Nanobody substitutions against thioredoxin H2-2

The target is thioredoxin H2-2 from Mesangiospermae: MMVINFTASWCGPCRTIEPAIKVLAAKFTDVIFVKIDVDELMSVSEEWKVQTMPTFVLVKKGMEVDKVVGAKKDELQRKIERQRF

The starting nanobody, numbered sequentially along its chain, is: EVKLVESGGGLVQPGGSLRLSCAASGSVSRLKAMGWYRQTPGKQRDLVADINKRGIVYYGDSVKGRFTISRDNTKNTVYLQMNSLKPEDTAVYYCYGFLSEDGKYWGQGTQVTVSS

The two are predicted to dock like this:
Amino acid sequence: MMVINFTASWCGPCRTIEPAIKVLAAKFTDVIFVKIDVDELMSVSEEWKVQTMPTFVLVKKGMEVDKVVGAKKDELQRKIERQRF
Amino acid sequence: EVKLVESGGGLVQPGGSLRLSCAASGSVSRLKAMGWYRQTPGKQRDLVADINKRGIVYYGDSVKGRFTISRDNTKNTVYLQMNSLKPEDTAVYYCYGFLSEDGKYWGQGTQVTVSS
Repeated sequence: MMVINFTASWCGPCRTIEPAIKVLAAKFTDVIFVKIDVDELMSVSEEWKVQTMPTFVLVKKGMEVDKVVGAKKDELQRKIERQRF
Repeated sequence: EVKLVESGGGLVQPGGSLRLSCAASGSVSRLKAMGWYRQTPGKQRDLVADINKRGIVYYGDSVKGRFTISRDNTKNTVYLQMNSLKPEDTAVYYCYGFLSEDGKYWGQGTQVTVSS
């Protein structure tokens, strides 16, 4: 399973949640965490229809299985736990 | 160098609406995002909303669902539509432009007062 973290340099809340994302990555070592800058990889952010920052997309076998919109670390953890196997 | 000019502030009753504008001029092609902060006396500036050239946005939790940020790239202007205004929204609203972590531009601010 993969978690795509859509971020941007201008997004203050994206930087603020980053320590919590690092904790989740250390906790769920069976999950791949990928960070994508929406201003540098524009085609990827368009493909996944990202409109609001930050956005986290949970992916299995190339398909979205869940999404978290906003800097909601507890919601992200719950959804990872639900999907990670 | 970038200049930012705000307009649209004022006095409005609770439940009312205002629309702020911020026009950017100068070396505007280098800005990655534009947006709004607000500040009440004795408090830190709070991020209200920002938007990049492609329309990807962020909203602060206290304004989500009530405020809408938009951008006209041909005029290098961002707008903040503020609906369902509350007395807690009373502040000086500052336009800002984001160049990099070490480079931000600020407008002079416009007062928004929400009072009966």

All structures and effects on binding described here come from computation, not from experiment.

What does V57I, in the binder's CDR2, do to the starting design?

Result: The predicted effect is negative. V57 forms backbone hydrogen bonds with target Q51 and M53 and rests against T52. Isoleucine could in principle make the same bonds, yet the variant has no reliable pose, so its extra bulk may fit poorly. The starting design remains the parent, the best design so far.

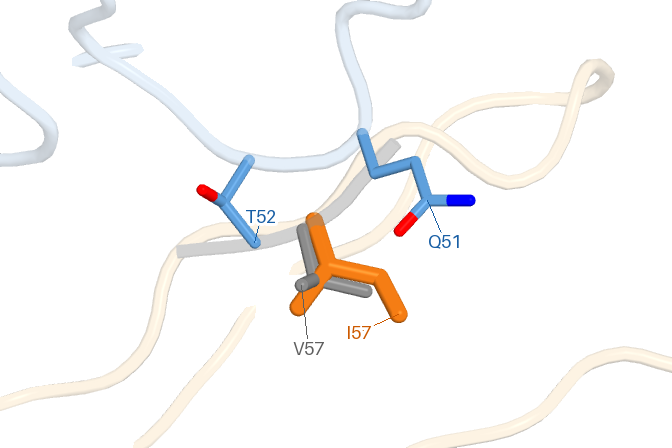
V57I beside target Q51 and T52, with the old side chain gray, the new one orange and target residues blue. Throughout, dashed lines are the polar contacts of just the one model drawn; the discussion ignores those that don't recur across predictions.

How does A33D in CDR1 fare together with V57M and Y58A in CDR2?

Result: The calculation strongly disfavors the variant. In the parent, A33 lies against target W10, V57 pairs with the target's backbone, and Y58 touches target P13. A charge beside the tryptophan or a lost ring could each be costly, but without a dependable pose the cause stays open.

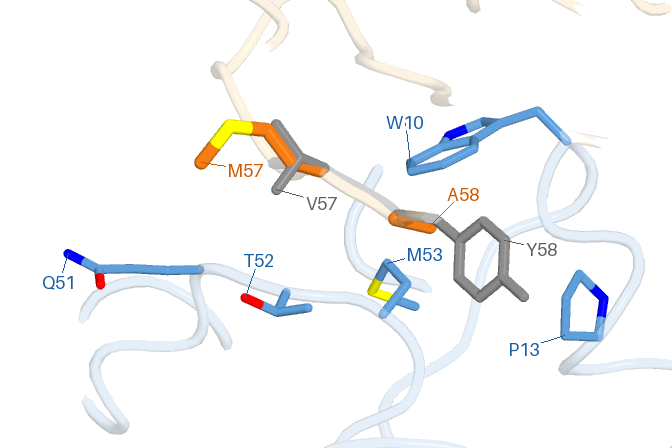
V57M and Y58A, overlaid on the parent's pose, with target W10, P13, Q51, T52 and M53.

What follows from G55T and Y58L in CDR2, with G103L in CDR3?

Result: These substitutions are expected to enhance affinity, and all are carried forward. Where Y58 met only target P13, leucine reaches W10, C11 and P13, plausibly fitting this nonpolar patch better. Position 55 still just grazes target Q51, and 103 makes no lasting contact. Binder I56 gains target V50, while V57 trades its hydrogen bond with M53 for one with T52. L58 is the likeliest contributor, though its effect is not isolated.

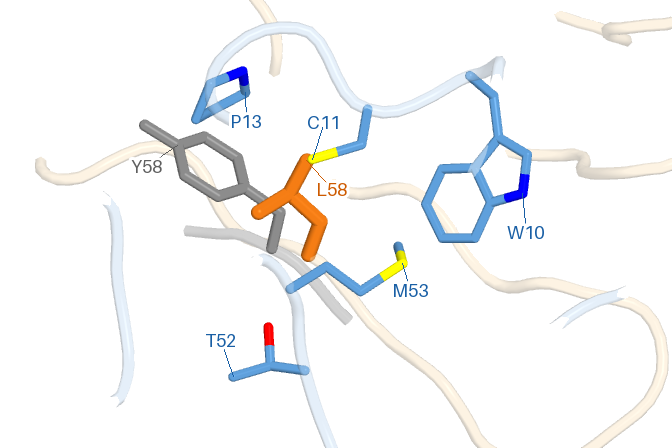
Y58L among target W10, C11, P13, T52 and M53.

What happens with R54W in CDR2?

Result: Predicted affinity is essentially unchanged, so the parent stays. Arginine lies against target M42 and forms a salt bridge with E46, while tryptophan keeps only the M42 contact. Binder V57 returns its hydrogen bond from target T52 to M53, and I56 loses W10. The salt bridge appears dispensable, perhaps because nonpolar packing makes up for it.

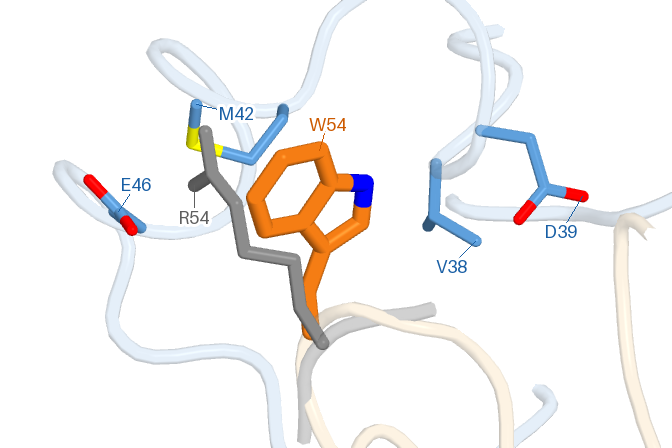
R54W near target V38, D39, M42 and E46.

How do K32P in CDR1, D50E in CDR2 and F98Y in CDR3 perform together?

Result: The variant is disfavored by the calculation. Y98 retains phenylalanine's packing on target S9 and W10 and adds a hydrogen bond to S9. E50, like aspartate, lies against W10. K32 brushed target S9, W10 and D39, whereas proline brushes only D39. Proline may strain the loop, or the longer acid may suit W10 poorly; the added hydrogen bond does not rescue the set.

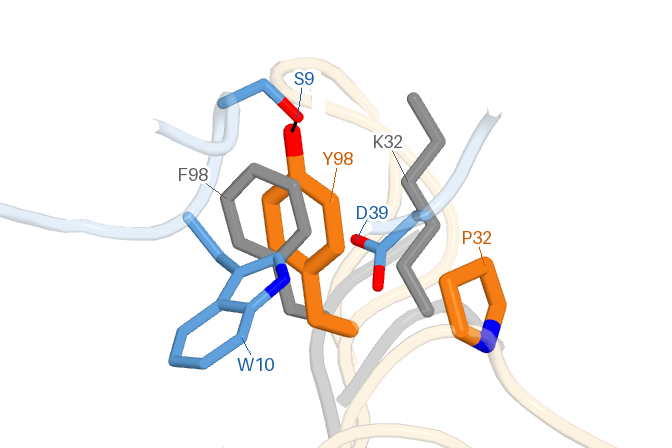
F98Y and K32P with target S9, W10 and D39.

What is the effect of R54M in CDR2?

Result: The calculation favors it, and it enters the parent. Methionine gives up the salt bridge but packs against both M42 and E46 on the target's helix. Binder L58 gains target M53, and V57 and I56 shift as they did with tryptophan. Since those shifts brought no gain then, the likelier advantage is a flexible, nonpolar chain that fits the helix better than the rigid ring.

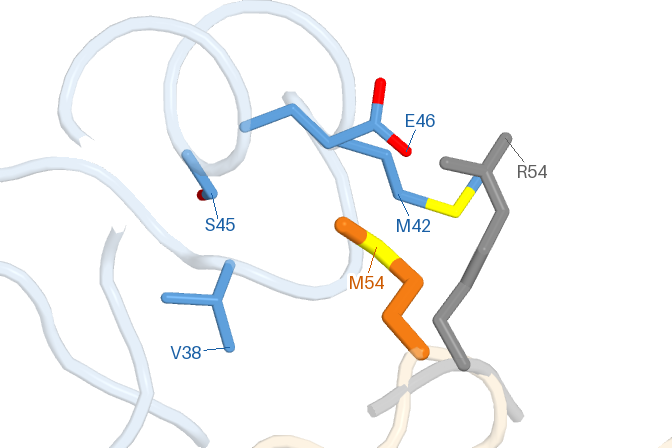
R54M beside target V38, M42, S45 and E46.

What does M34R in CDR1 do?

Result: It is expected to reduce affinity sharply. Neither side chain has a stable target contact, yet binder V57 loses its hydrogen bond with target M53, L58 loses its packing there, and E101 loses a salt bridge that the parent makes with target R15. Position 34 usually points into a nanobody's core, so a charge here probably disturbs the support for the binding loops.

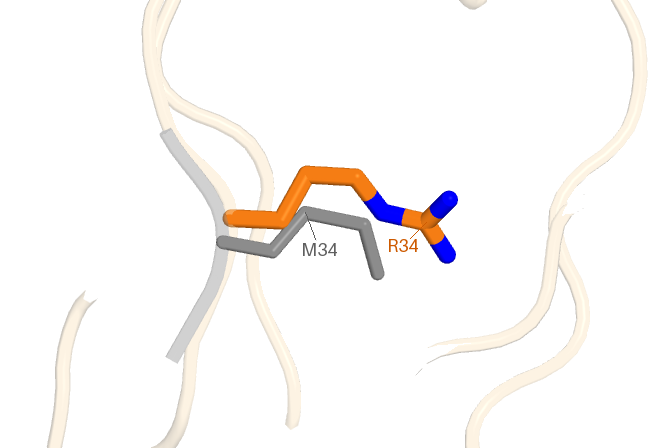
M34R, with no target residue near enough to be drawn.

How does D50L in CDR2 compare with the parent?

Result: The predicted effect is positive, and L50 is kept. Both residues lie against target W10, so the partner is the same and only the chemistry differs. Covering an aromatic ring with leucine probably avoids the cost of stripping water from a carboxylate.

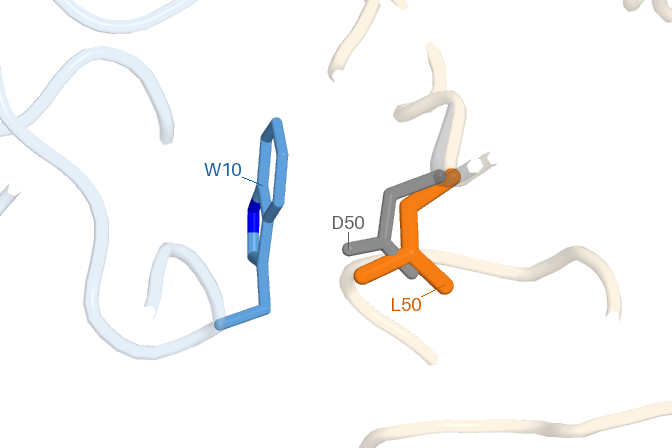
D50L against target W10.

What comes of E101N in CDR3?

Result: The calculation shows no real preference, and E101 stays. Glutamate's salt bridge with target R15 gives way to glancing contacts with S9 and R15. The charge pair seems to add little, as is common when water competes for both partners.

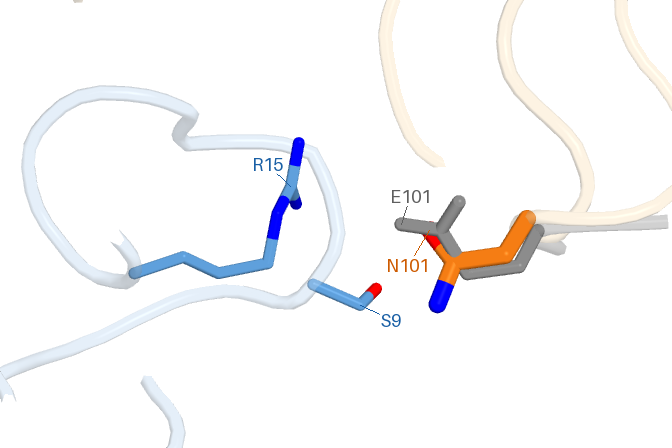
E101N near target S9 and R15.

What is the outcome of A33L in CDR1?

Result: The predicted effect is strongly negative. Alanine's methyl group sits against target W10, and with leucine no trustworthy pose emerges. Nonpolar character is evidently not enough here: the tryptophan probably leaves room for only a small side chain.

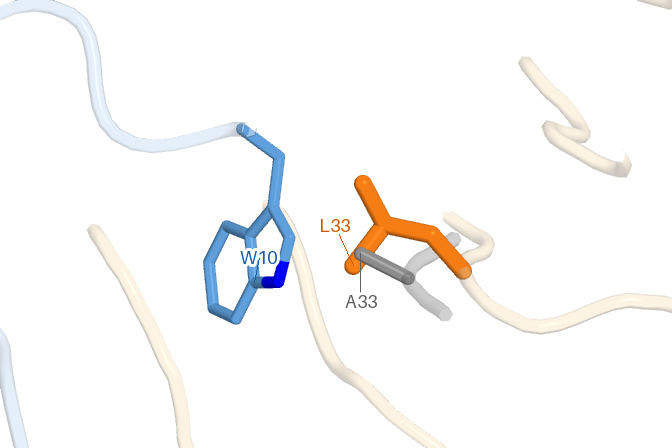
A33L next to target W10.

How do the CDR2 substitutions N52S, V57I and L58Y fare as a set?

Result: A large drop in affinity is predicted, and the pose is uncertain. The parent's N52 packs on target W10 and hydrogen-bonds to D39, which serine may be too short to do. L58 covers target W10, C11, P13 and M53, a broader patch than tyrosine reached earlier. V57I was already unfavorable alone, so the loss cannot be assigned to the other two.

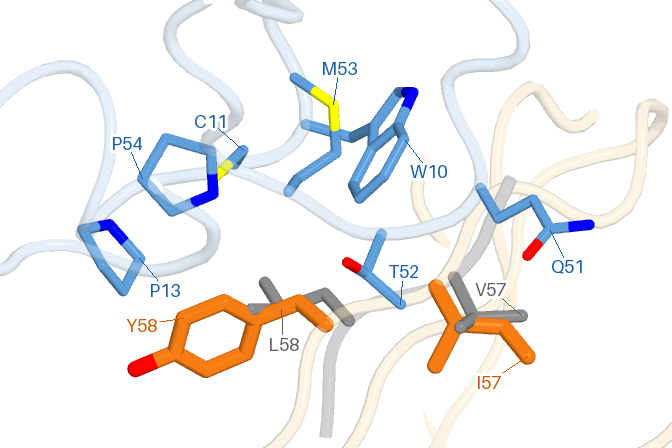
L58Y and V57I with target W10, C11, P13, Q51, T52 and M53.

What happens when L50Q and L58D in CDR2 join E101R in CDR3?

Result: The variant is heavily disfavored by the calculation. Q50 stays against target W10 and adds a hydrogen bond to its backbone, but D58 keeps only P13 from leucine's patch. R101 replaces the salt bridge with a positive charge close to target R15. Lost nonpolar packing and charge repulsion may both contribute.

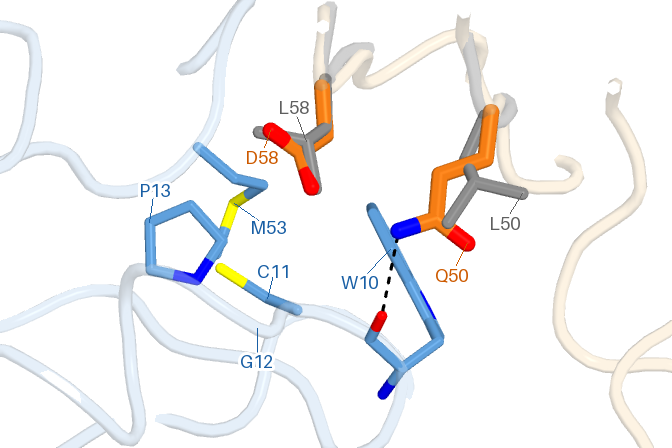
L58D and L50Q with target W10, C11, G12, P13 and M53.

What does L50I in CDR2 do?

Result: The predicted effect is neutral, and leucine remains. Isoleucine packs against target W10 as leucine does. Taken with the gain over aspartate, this suggests that nonpolar character at this size matters more than where the side chain branches.

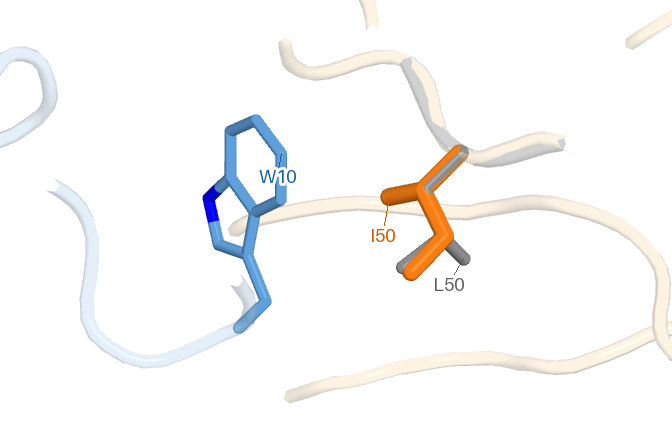
L50I against target W10.

How do L50D and L58Y in CDR2 combine with E101N in CDR3?

Result: Together they are expected to reduce affinity greatly. D50 puts a charge back against target W10. Y58 touches target P13 and M53 but misses W10 and C11, and N101 has no persistent contact in place of the salt bridge. Because E101N alone was neutral, the two reversions around W10 are the likelier cause.

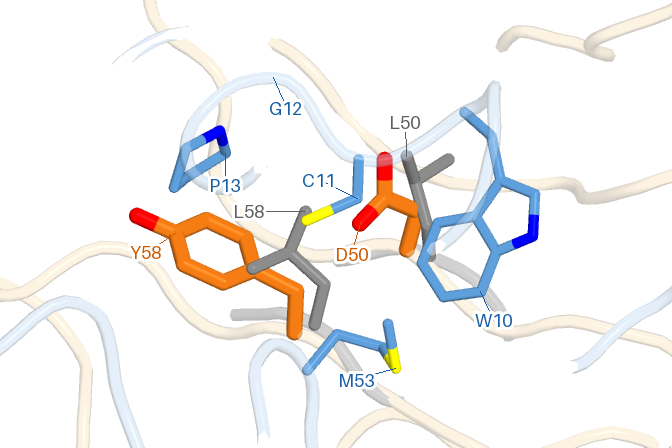
L58Y and L50D with target W10, C11, G12, P13 and M53.

What results from N52L and V57I in CDR2, with F98L in CDR3?

Result: The calculation ranks this variant far below the parent and cannot place it with confidence. Leucine cannot supply N52's side-chain hydrogen bond to target D39, and it offers less flat surface than F98 does for target S9 and W10. With V57I also present, neither explanation is established.

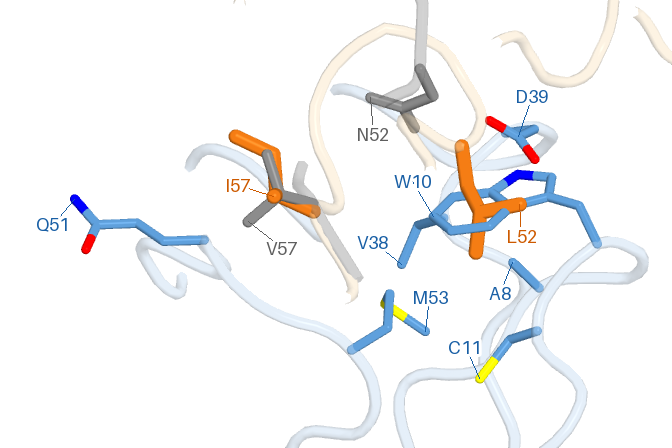
N52L and V57I, overlaid on the parent's pose, with target W10, V38, D39, Q51 and M53.

What do T55L, I56W and V57G, all in CDR2, do together?

Result: The predicted effect is large and negative, with no credible pose. The parent's T55 only skims target Q51, but I56 nestles among V38, V50, Q51, T52 and M53, where tryptophan may be too large. Glycine at 57 removes the side chain that meets target T52 and may loosen the backbone pairing.

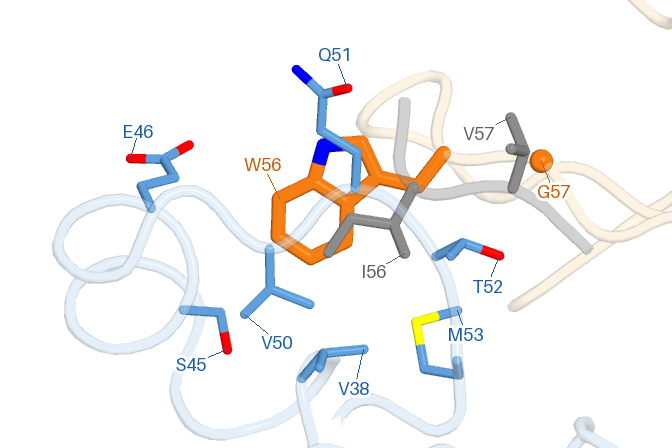
I56W and V57G with target V38, S45, E46, V50, Q51, T52 and M53.

The best design carries D50L, R54M, G55T, Y58L and G103L. The calculation favors it strongly over the starting design, although its predicted interface is only moderately confident.

Its sequence is: EVKLVESGGGLVQPGGSLRLSCAASGSVSRLKAMGWYRQTPGKQRDLVALINKMTIVLYGDSVKGRFTISRDNTKNTVYLQMNSLKPEDTAVYYCYGFLSEDLKYWGQGTQVTVSS

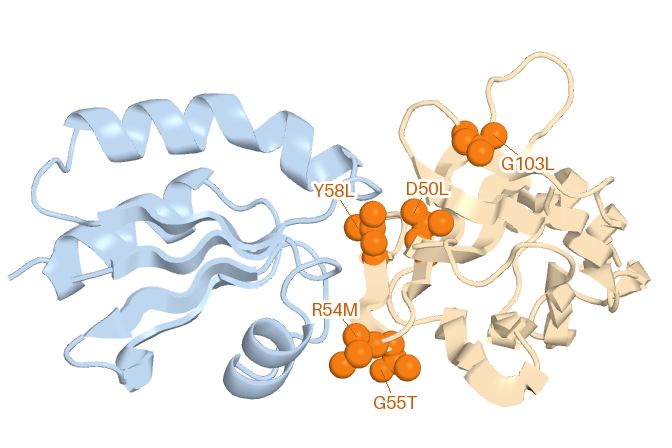
The final complex, with the target pale blue, the binder pale orange and side chains that differ from the start as orange spheres.

The predictions favor a binder that surrounds target W10 with closely fitted, mostly nonpolar side chains: a small alanine at 33, leucine or isoleucine at 50, and leucine at 58, which also covers target C11, P13 and M53. Binder F98 and N52 complete this enclosure, with N52 hydrogen-bonding to target D39, though neither was changed alone.

Along the target's loop from V50 to M53, the favored arrangement has binder I56 packed against the side chains and V57 paired with the backbone, where even isoleucine is disfavored. Against the helix bearing target M42 and E46, methionine at binder position 54 is preferred to arginine or tryptophan. The salt bridges to target E46 and R15 appear to count for less than nonpolar fit.

The predictions argue against extra bulk at binder positions 33 and 57, an acid at 50, and arginine at the probably buried position 34. Less certainly, since these changes came only in combinations, they also discourage aspartate or tyrosine at 58, tryptophan at 56, and a positive charge facing target R15.